Scientist: The target is UPF0102 protein A2083_08555, from unclassified Gemmatimonadota: MLKSDPSTWTDPRHRAGVAAERLAAELLRREGYEVLEHRYRFHRHDVDLVARRGATVVFVEVKVRTGTAYGGAAQAITPRKRLELTRAASAWLQRHGRPEDGARFDVIAVDADRVEWLQSAFRPGWR

The starting minibinder is: QKKKVFRFKNPKELLKELQKAVLRELEEAVRKGKISPEEKKKEYESFVEDAKALFRKLEKKFQ

Where do they meet?

Colleague: The binder's opening strand pairs with the target strand around V115 and W117. Its two helices lie against the target's helical stretch from P12 to E31, and the second also reaches target V64, T66 and V110 to A112. All structures and binding effects here come from computation, not measurement. Each round mutates the reference, the best design so far, and only an improvement replaces it.

Scientist: Binder F6, on the strand, rests against target L27, E31, V115 and W117. What does F6→I do?

Colleague: It is predicted to bind worse. Isoleucine keeps the backbone hydrogen bond to V115 and the W117 contact, but its side chain loses L27, E31 and V115. It probably cannot span this patch as a ring does.

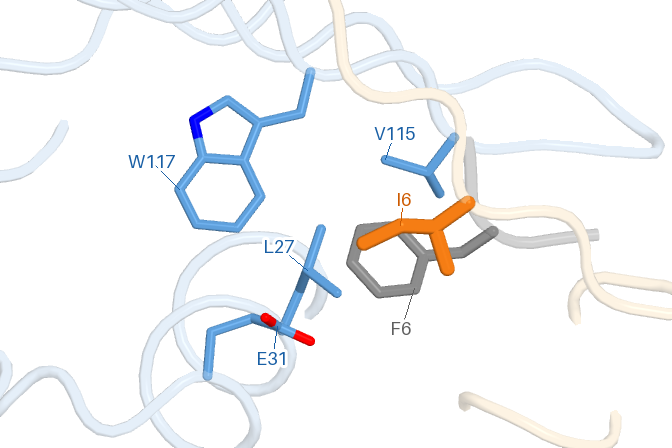
F6→I beside target L27, E31, V115 and W117, with the old side chain gray, the new one orange and target residues blue. These views use one predicted model apiece and draw its polar contacts as dashes; only those that persist from model to model count as bonds in the text.

Scientist: In the second helix, binder E49 lies against target R15. How about E49→D?

Colleague: Predicted binding is about the same. Aspartate still touches R15 and keeps the negative charge, so the shorter reach seems tolerable.

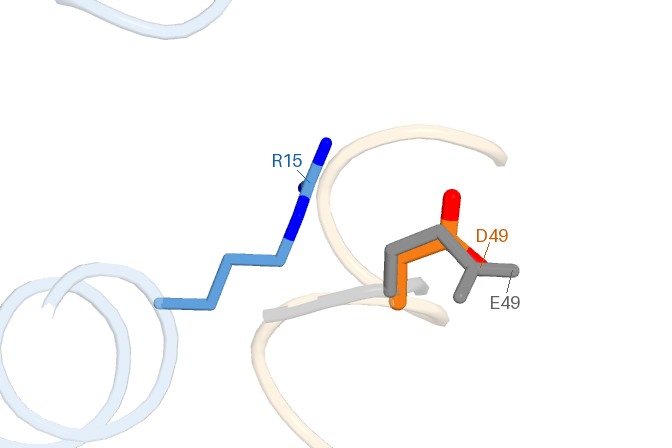
E49→D with target R15.

Scientist: Binder S46 only grazes that arginine. What happens with S46→Y?

Colleague: That is expected to hurt. Tyrosine reaches target T10 and R15, but binder D50 loses its salt bridge to R15 and its contact with target V18, and binder P11 leaves target A112. The bulky ring may disturb more than it adds.

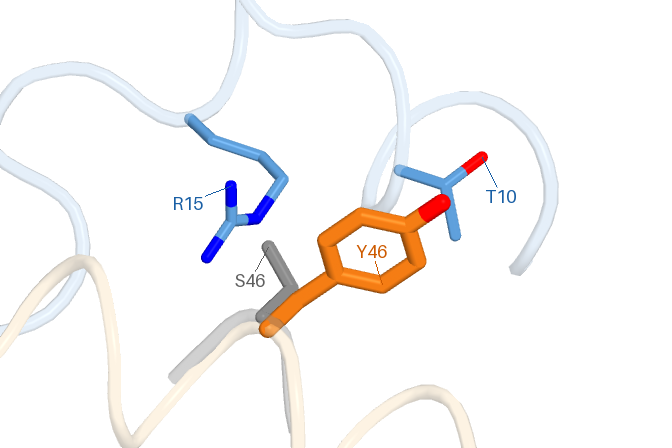
S46→Y near target T10 and R15, with the old binder laid onto the new pose.

Scientist: In the first helix, binder L18 sits against target R22 and L23. And L18→N?

Colleague: The mutant is less likely to bind, by the model. Asparagine keeps only L23, although binder D50 gains a salt bridge to R22. A polar amide is probably a poor partner for a leucine and the hydrocarbon stem of an arginine.

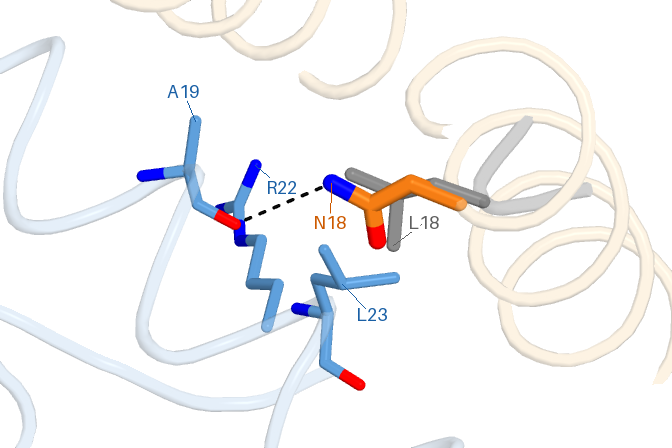
L18→N among target A19, R22 and L23.

Scientist: On the strand, binder K3 brushes target E116, W117 and L118. What comes of K3→L?

Colleague: It is predicted to bind better and becomes the reference. Leucine settles against E116 and L118. Its branched, nonpolar side chain likely covers that face of the target strand better than a flexible lysine.

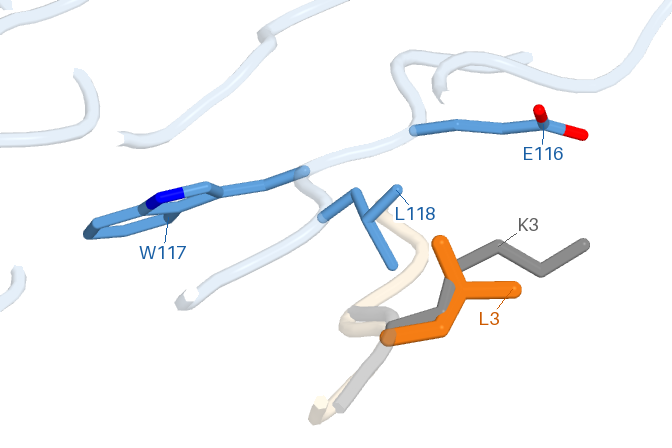
K3→L alongside target E116, W117 and L118.

Scientist: Back to binder E49, against target R15. What about E49→A?

Colleague: The model expects reduced affinity. Alanine still touches R15, while binder F6 loses contact with target E31. Since aspartate is tolerated, a negative charge near R15 may be what counts, even without a direct salt bridge.

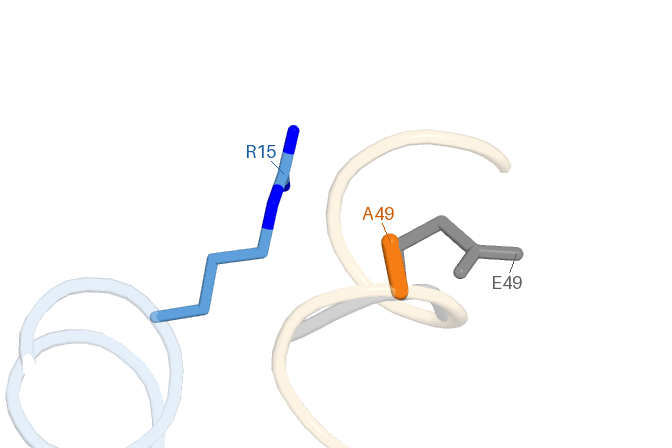
E49→A with target R15.

Scientist: In this reference, binder F6 contacts target L27, E31 and W117. How does F6→W fare?

Colleague: No real change in binding is predicted, so F6 stays. Tryptophan holds those contacts and the backbone bond, and also leans on target V115. The patch appears to accept a larger ring without rewarding it.

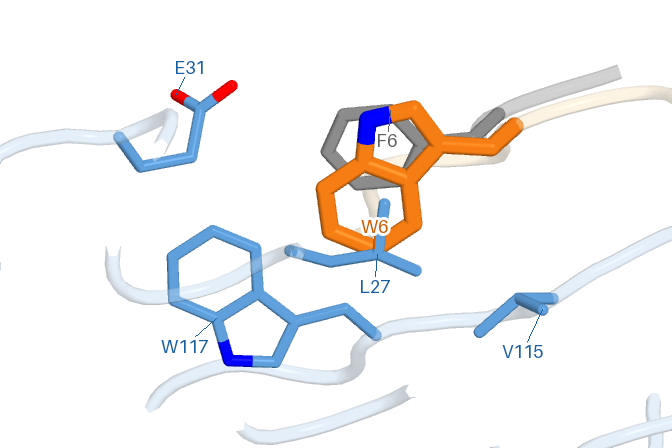
F6→W beside target L27, E31, V115 and W117.

Scientist: Binder F8, in the loop after the strand, touches target D113 and shares a backbone hydrogen bond with it. What does F8→Y give?

Colleague: It is expected to enhance affinity, and is carried forward with L3. Tyrosine makes the same D113 contacts, while binder E17 loses its salt bridge to target R30 and binder S46 a hydrogen bond to target R15. The contacts don't explain the gain.

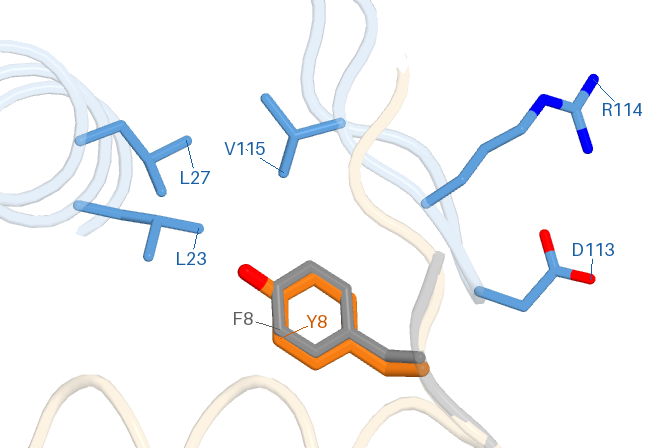
F8→Y near target L23, L27, D113, R114 and V115.

Scientist: Binder D50 forms a salt bridge with target R15 and lies against target V18 and A19. Suppose it is D50→T?

Colleague: Binding is predicted to be worse. Threonine touches R15 and V18, but both the salt bridge and the A19 contact go. Losing the charge that pairs with R15 is the likely cost.

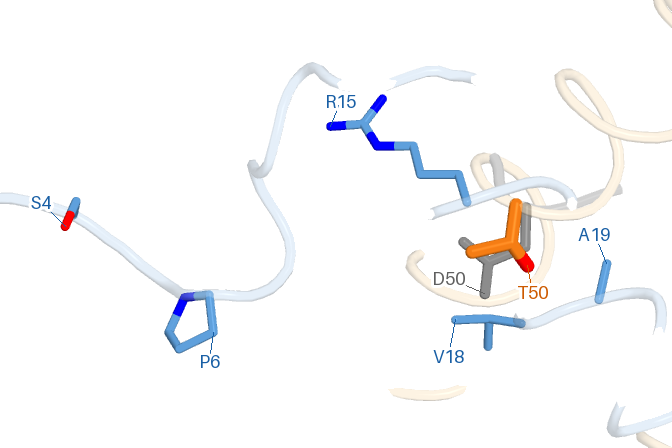
D50→T with target S4, P6, R15, V18 and A19.

Scientist: One turn along, binder L54 nestles against target A16, A19 and V64. What about L54→Y?

Colleague: The model makes it far less likely to bind, and cannot place the binder with confidence, so there are no reliable new contacts. Presumably a space walled by such small side chains fits leucine but has no room for a long, rigid ring.

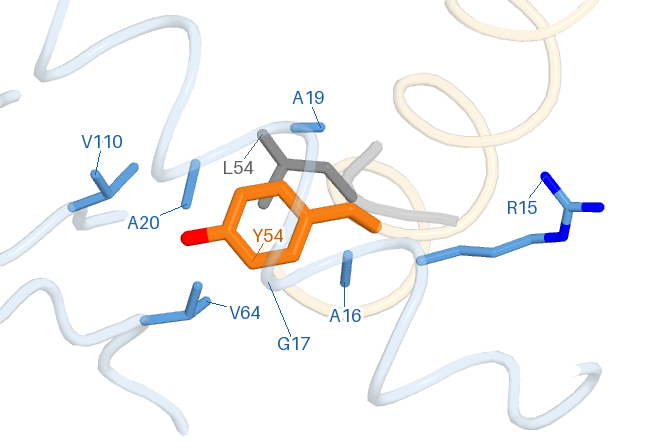
L54→Y laid onto the earlier design's pose, near target A16, A19, A20, V64 and V110.

Scientist: Binder E25 pairs with target R29 but also sits near the like-charged target E26. What does E25→N do?

Colleague: It is expected neither to help nor to hurt. Asparagine gives up the salt bridge and merely skims E26. An attraction and a repulsion vanish together, and may roughly cancel.

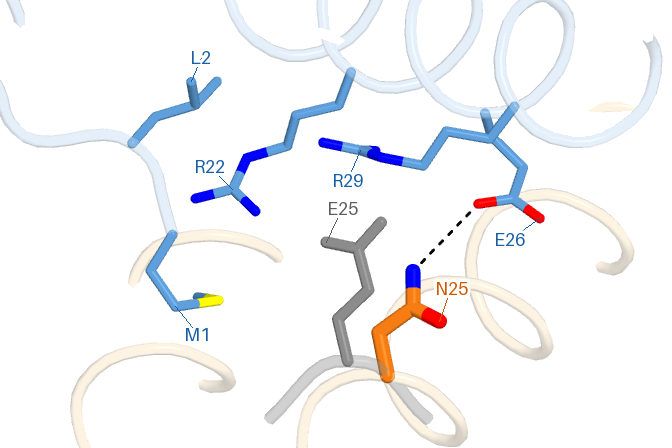
E25→N near target R22, E26 and R29.

Scientist: Binder F6 now rests on target L27 and W117, with its backbone bonded to V115. And F6→Y?

Colleague: Predicted affinity holds about level, and the reference is unchanged. Tyrosine keeps those contacts and adds a hydrogen bond to target E31. With all three aromatics alike and isoleucine behind, the ring itself seems to be what matters.

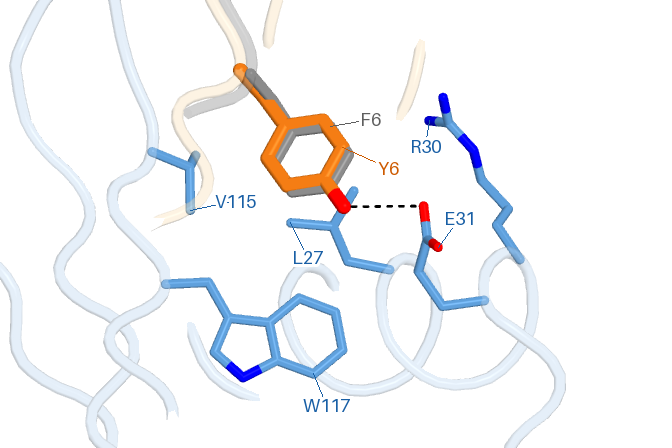
F6→Y beside target L27, R30, E31, V115 and W117.

Scientist: Take binder E25 again, next to target E26 and R29. How does E25→P turn out?

Colleague: It is predicted to bind far worse. Proline has no lasting contact with the target, and binder D50 loses target A19. Asparagine also drops the salt bridge without harm, so the likelier cause is the backbone: proline lacks the amide hydrogen a helix needs and may distort it.

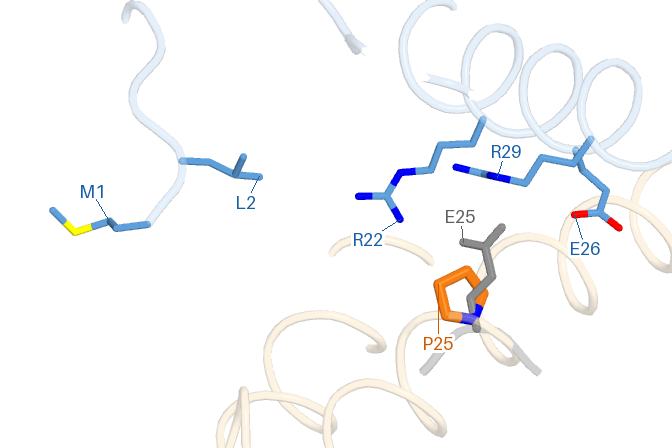
E25→P near target R22, E26 and R29.

Scientist: In the same helix, binder A21 touches target E26. What is the effect of A21→I?

Colleague: The mutation is expected to reduce affinity. Isoleucine still touches E26, and binder E17 regains its salt bridge to target R30, but binder A53 loses target P12. Extra bulk may shift how the helices sit, though the contacts give no clear cause.

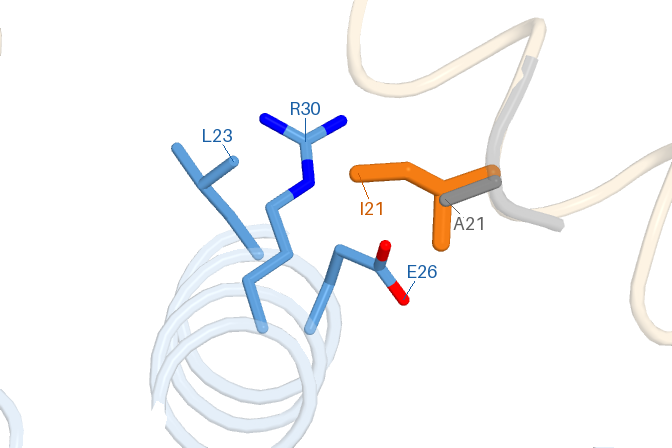
A21→I with target L23, E26 and R30.

Scientist: Binder K57, in the second helix, lies across target V64 and T66. What happens with K57→I?

Colleague: It is predicted to bind far better, and joins L3 and Y8 in the reference. Isoleucine makes only light contact with target A16, V64 and T66, so tighter packing doesn't explain it. The benefit may come from removing a positive charge from a largely nonpolar spot on an arginine-rich surface.

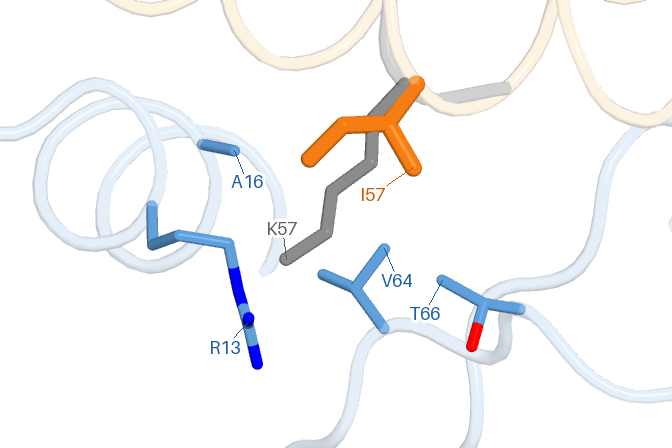
K57→I near target R13, A16, V64 and T66.

Scientist: Binder A51 has just a glancing contact with target A19. How about A51→E?

Colleague: By the model, that is less likely to bind. Glutamate also only grazes A19 and finds no salt bridge. An unpaired charge beside a nonpolar surface could be the problem.

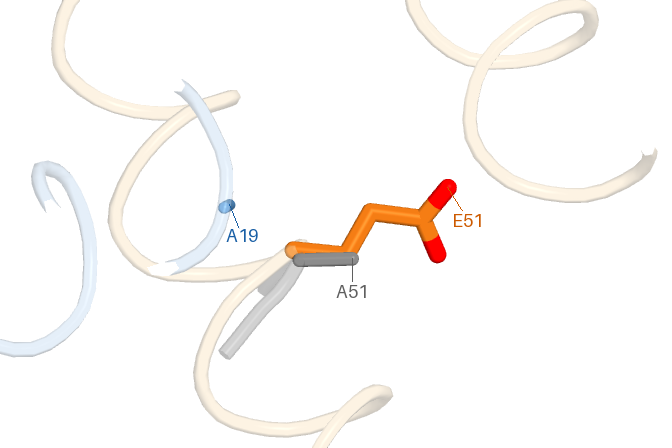
A51→E with target A19.

Scientist: Binder Y8 leans on target D113 and shares a backbone hydrogen bond with it. What does Y8→D do?

Colleague: A large drop in affinity is predicted. Aspartate makes no stable target contact, and the backbone bond goes too. Binder L3 loses target E116, and binder R7 stops leaning on target R114. Repulsion from D113, together with loss of the ring, plausibly loosens the strand.

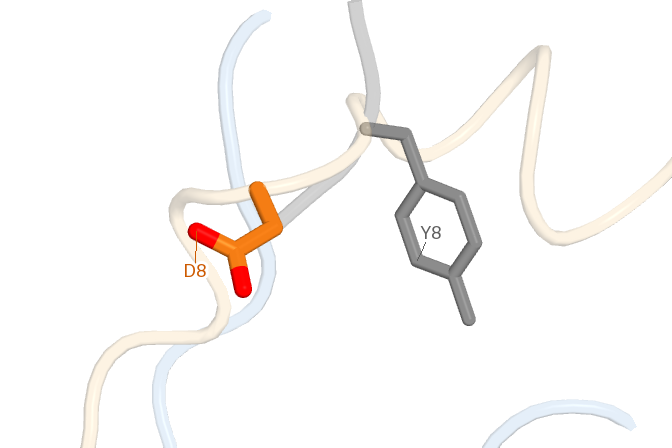
Y8→D, with the old binder laid onto the new pose.

Scientist: Binder A53 fits against target P12, R15 and A16. And A53→I?

Colleague: It is expected to hurt. Isoleucine touches the same residues and binder L54 picks up target A20, but binder D50 loses target V18 and A19. The larger side chain probably props the two helices apart.

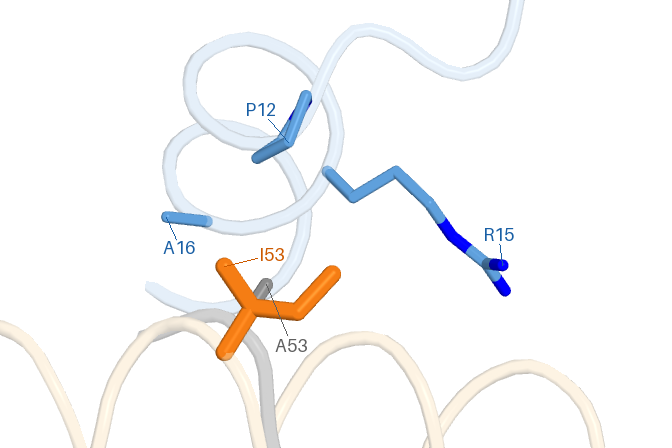
A53→I against target P12, R15 and A16.

Scientist: Binder F47 lies against target R22. What comes of F47→Y?

Colleague: The model predicts weaker binding. Tyrosine keeps only a faint contact with R22. Accommodating the hydroxyl may move the ring off the arginine.

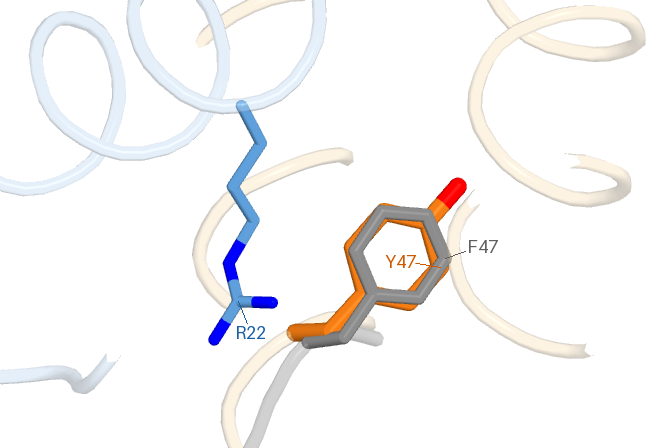
F47→Y with target R22.

Scientist: Which design comes out best overall?

Colleague: The one with K3→L + F8→Y + K57→I. It is predicted to bind far better than the start, with a confidently modelled interface.

Its sequence is: QKLKVFRYKNPKELLKELQKAVLRELEEAVRKGKISPEEKKKEYESFVEDAKALFRILEKKFQ

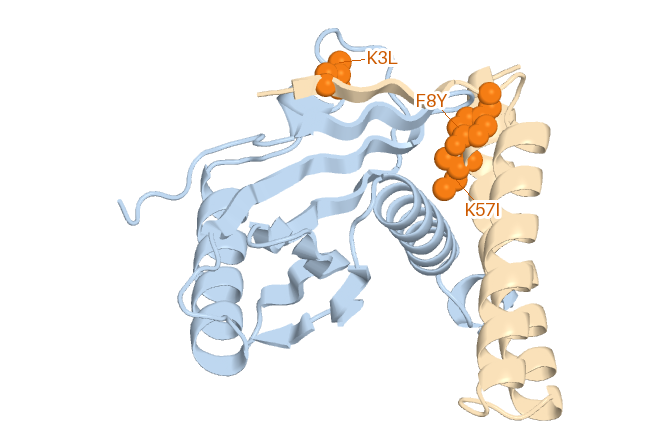
The whole final complex, with the target pale blue, the binder pale orange and the side chains that differ from the start as orange spheres.

Scientist: So what does this target want from a binder?

Colleague: The predictions favor a strand whose backbone pairs with target D113, V115, W117 and Q119. On the binder, that stretch does best with leucine at 3 against target E116 and L118, an aromatic ring at 6 against target L27 and W117, and a ring at 8, preferably tyrosine, beside target D113.

In the helices, they favor nonpolar binder L18 and F47 against target R22, L54 in the snug space by target A16, A19 and V64, and isoleucine over lysine at 57. Target R15 is best met with acids, D50 for the salt bridge and either glutamate or aspartate at 49. Binder L58, K61 and F62 also contact the region from target V110 to D113, but their preferences are untested.

On the binder, the predictions argue against added bulk at 21, 46 and 53, a hydroxyl on the ring at 47, and an acid at 51. The heaviest predicted penalties come from tyrosine at 54, aspartate at 8 and proline in the helix at 25.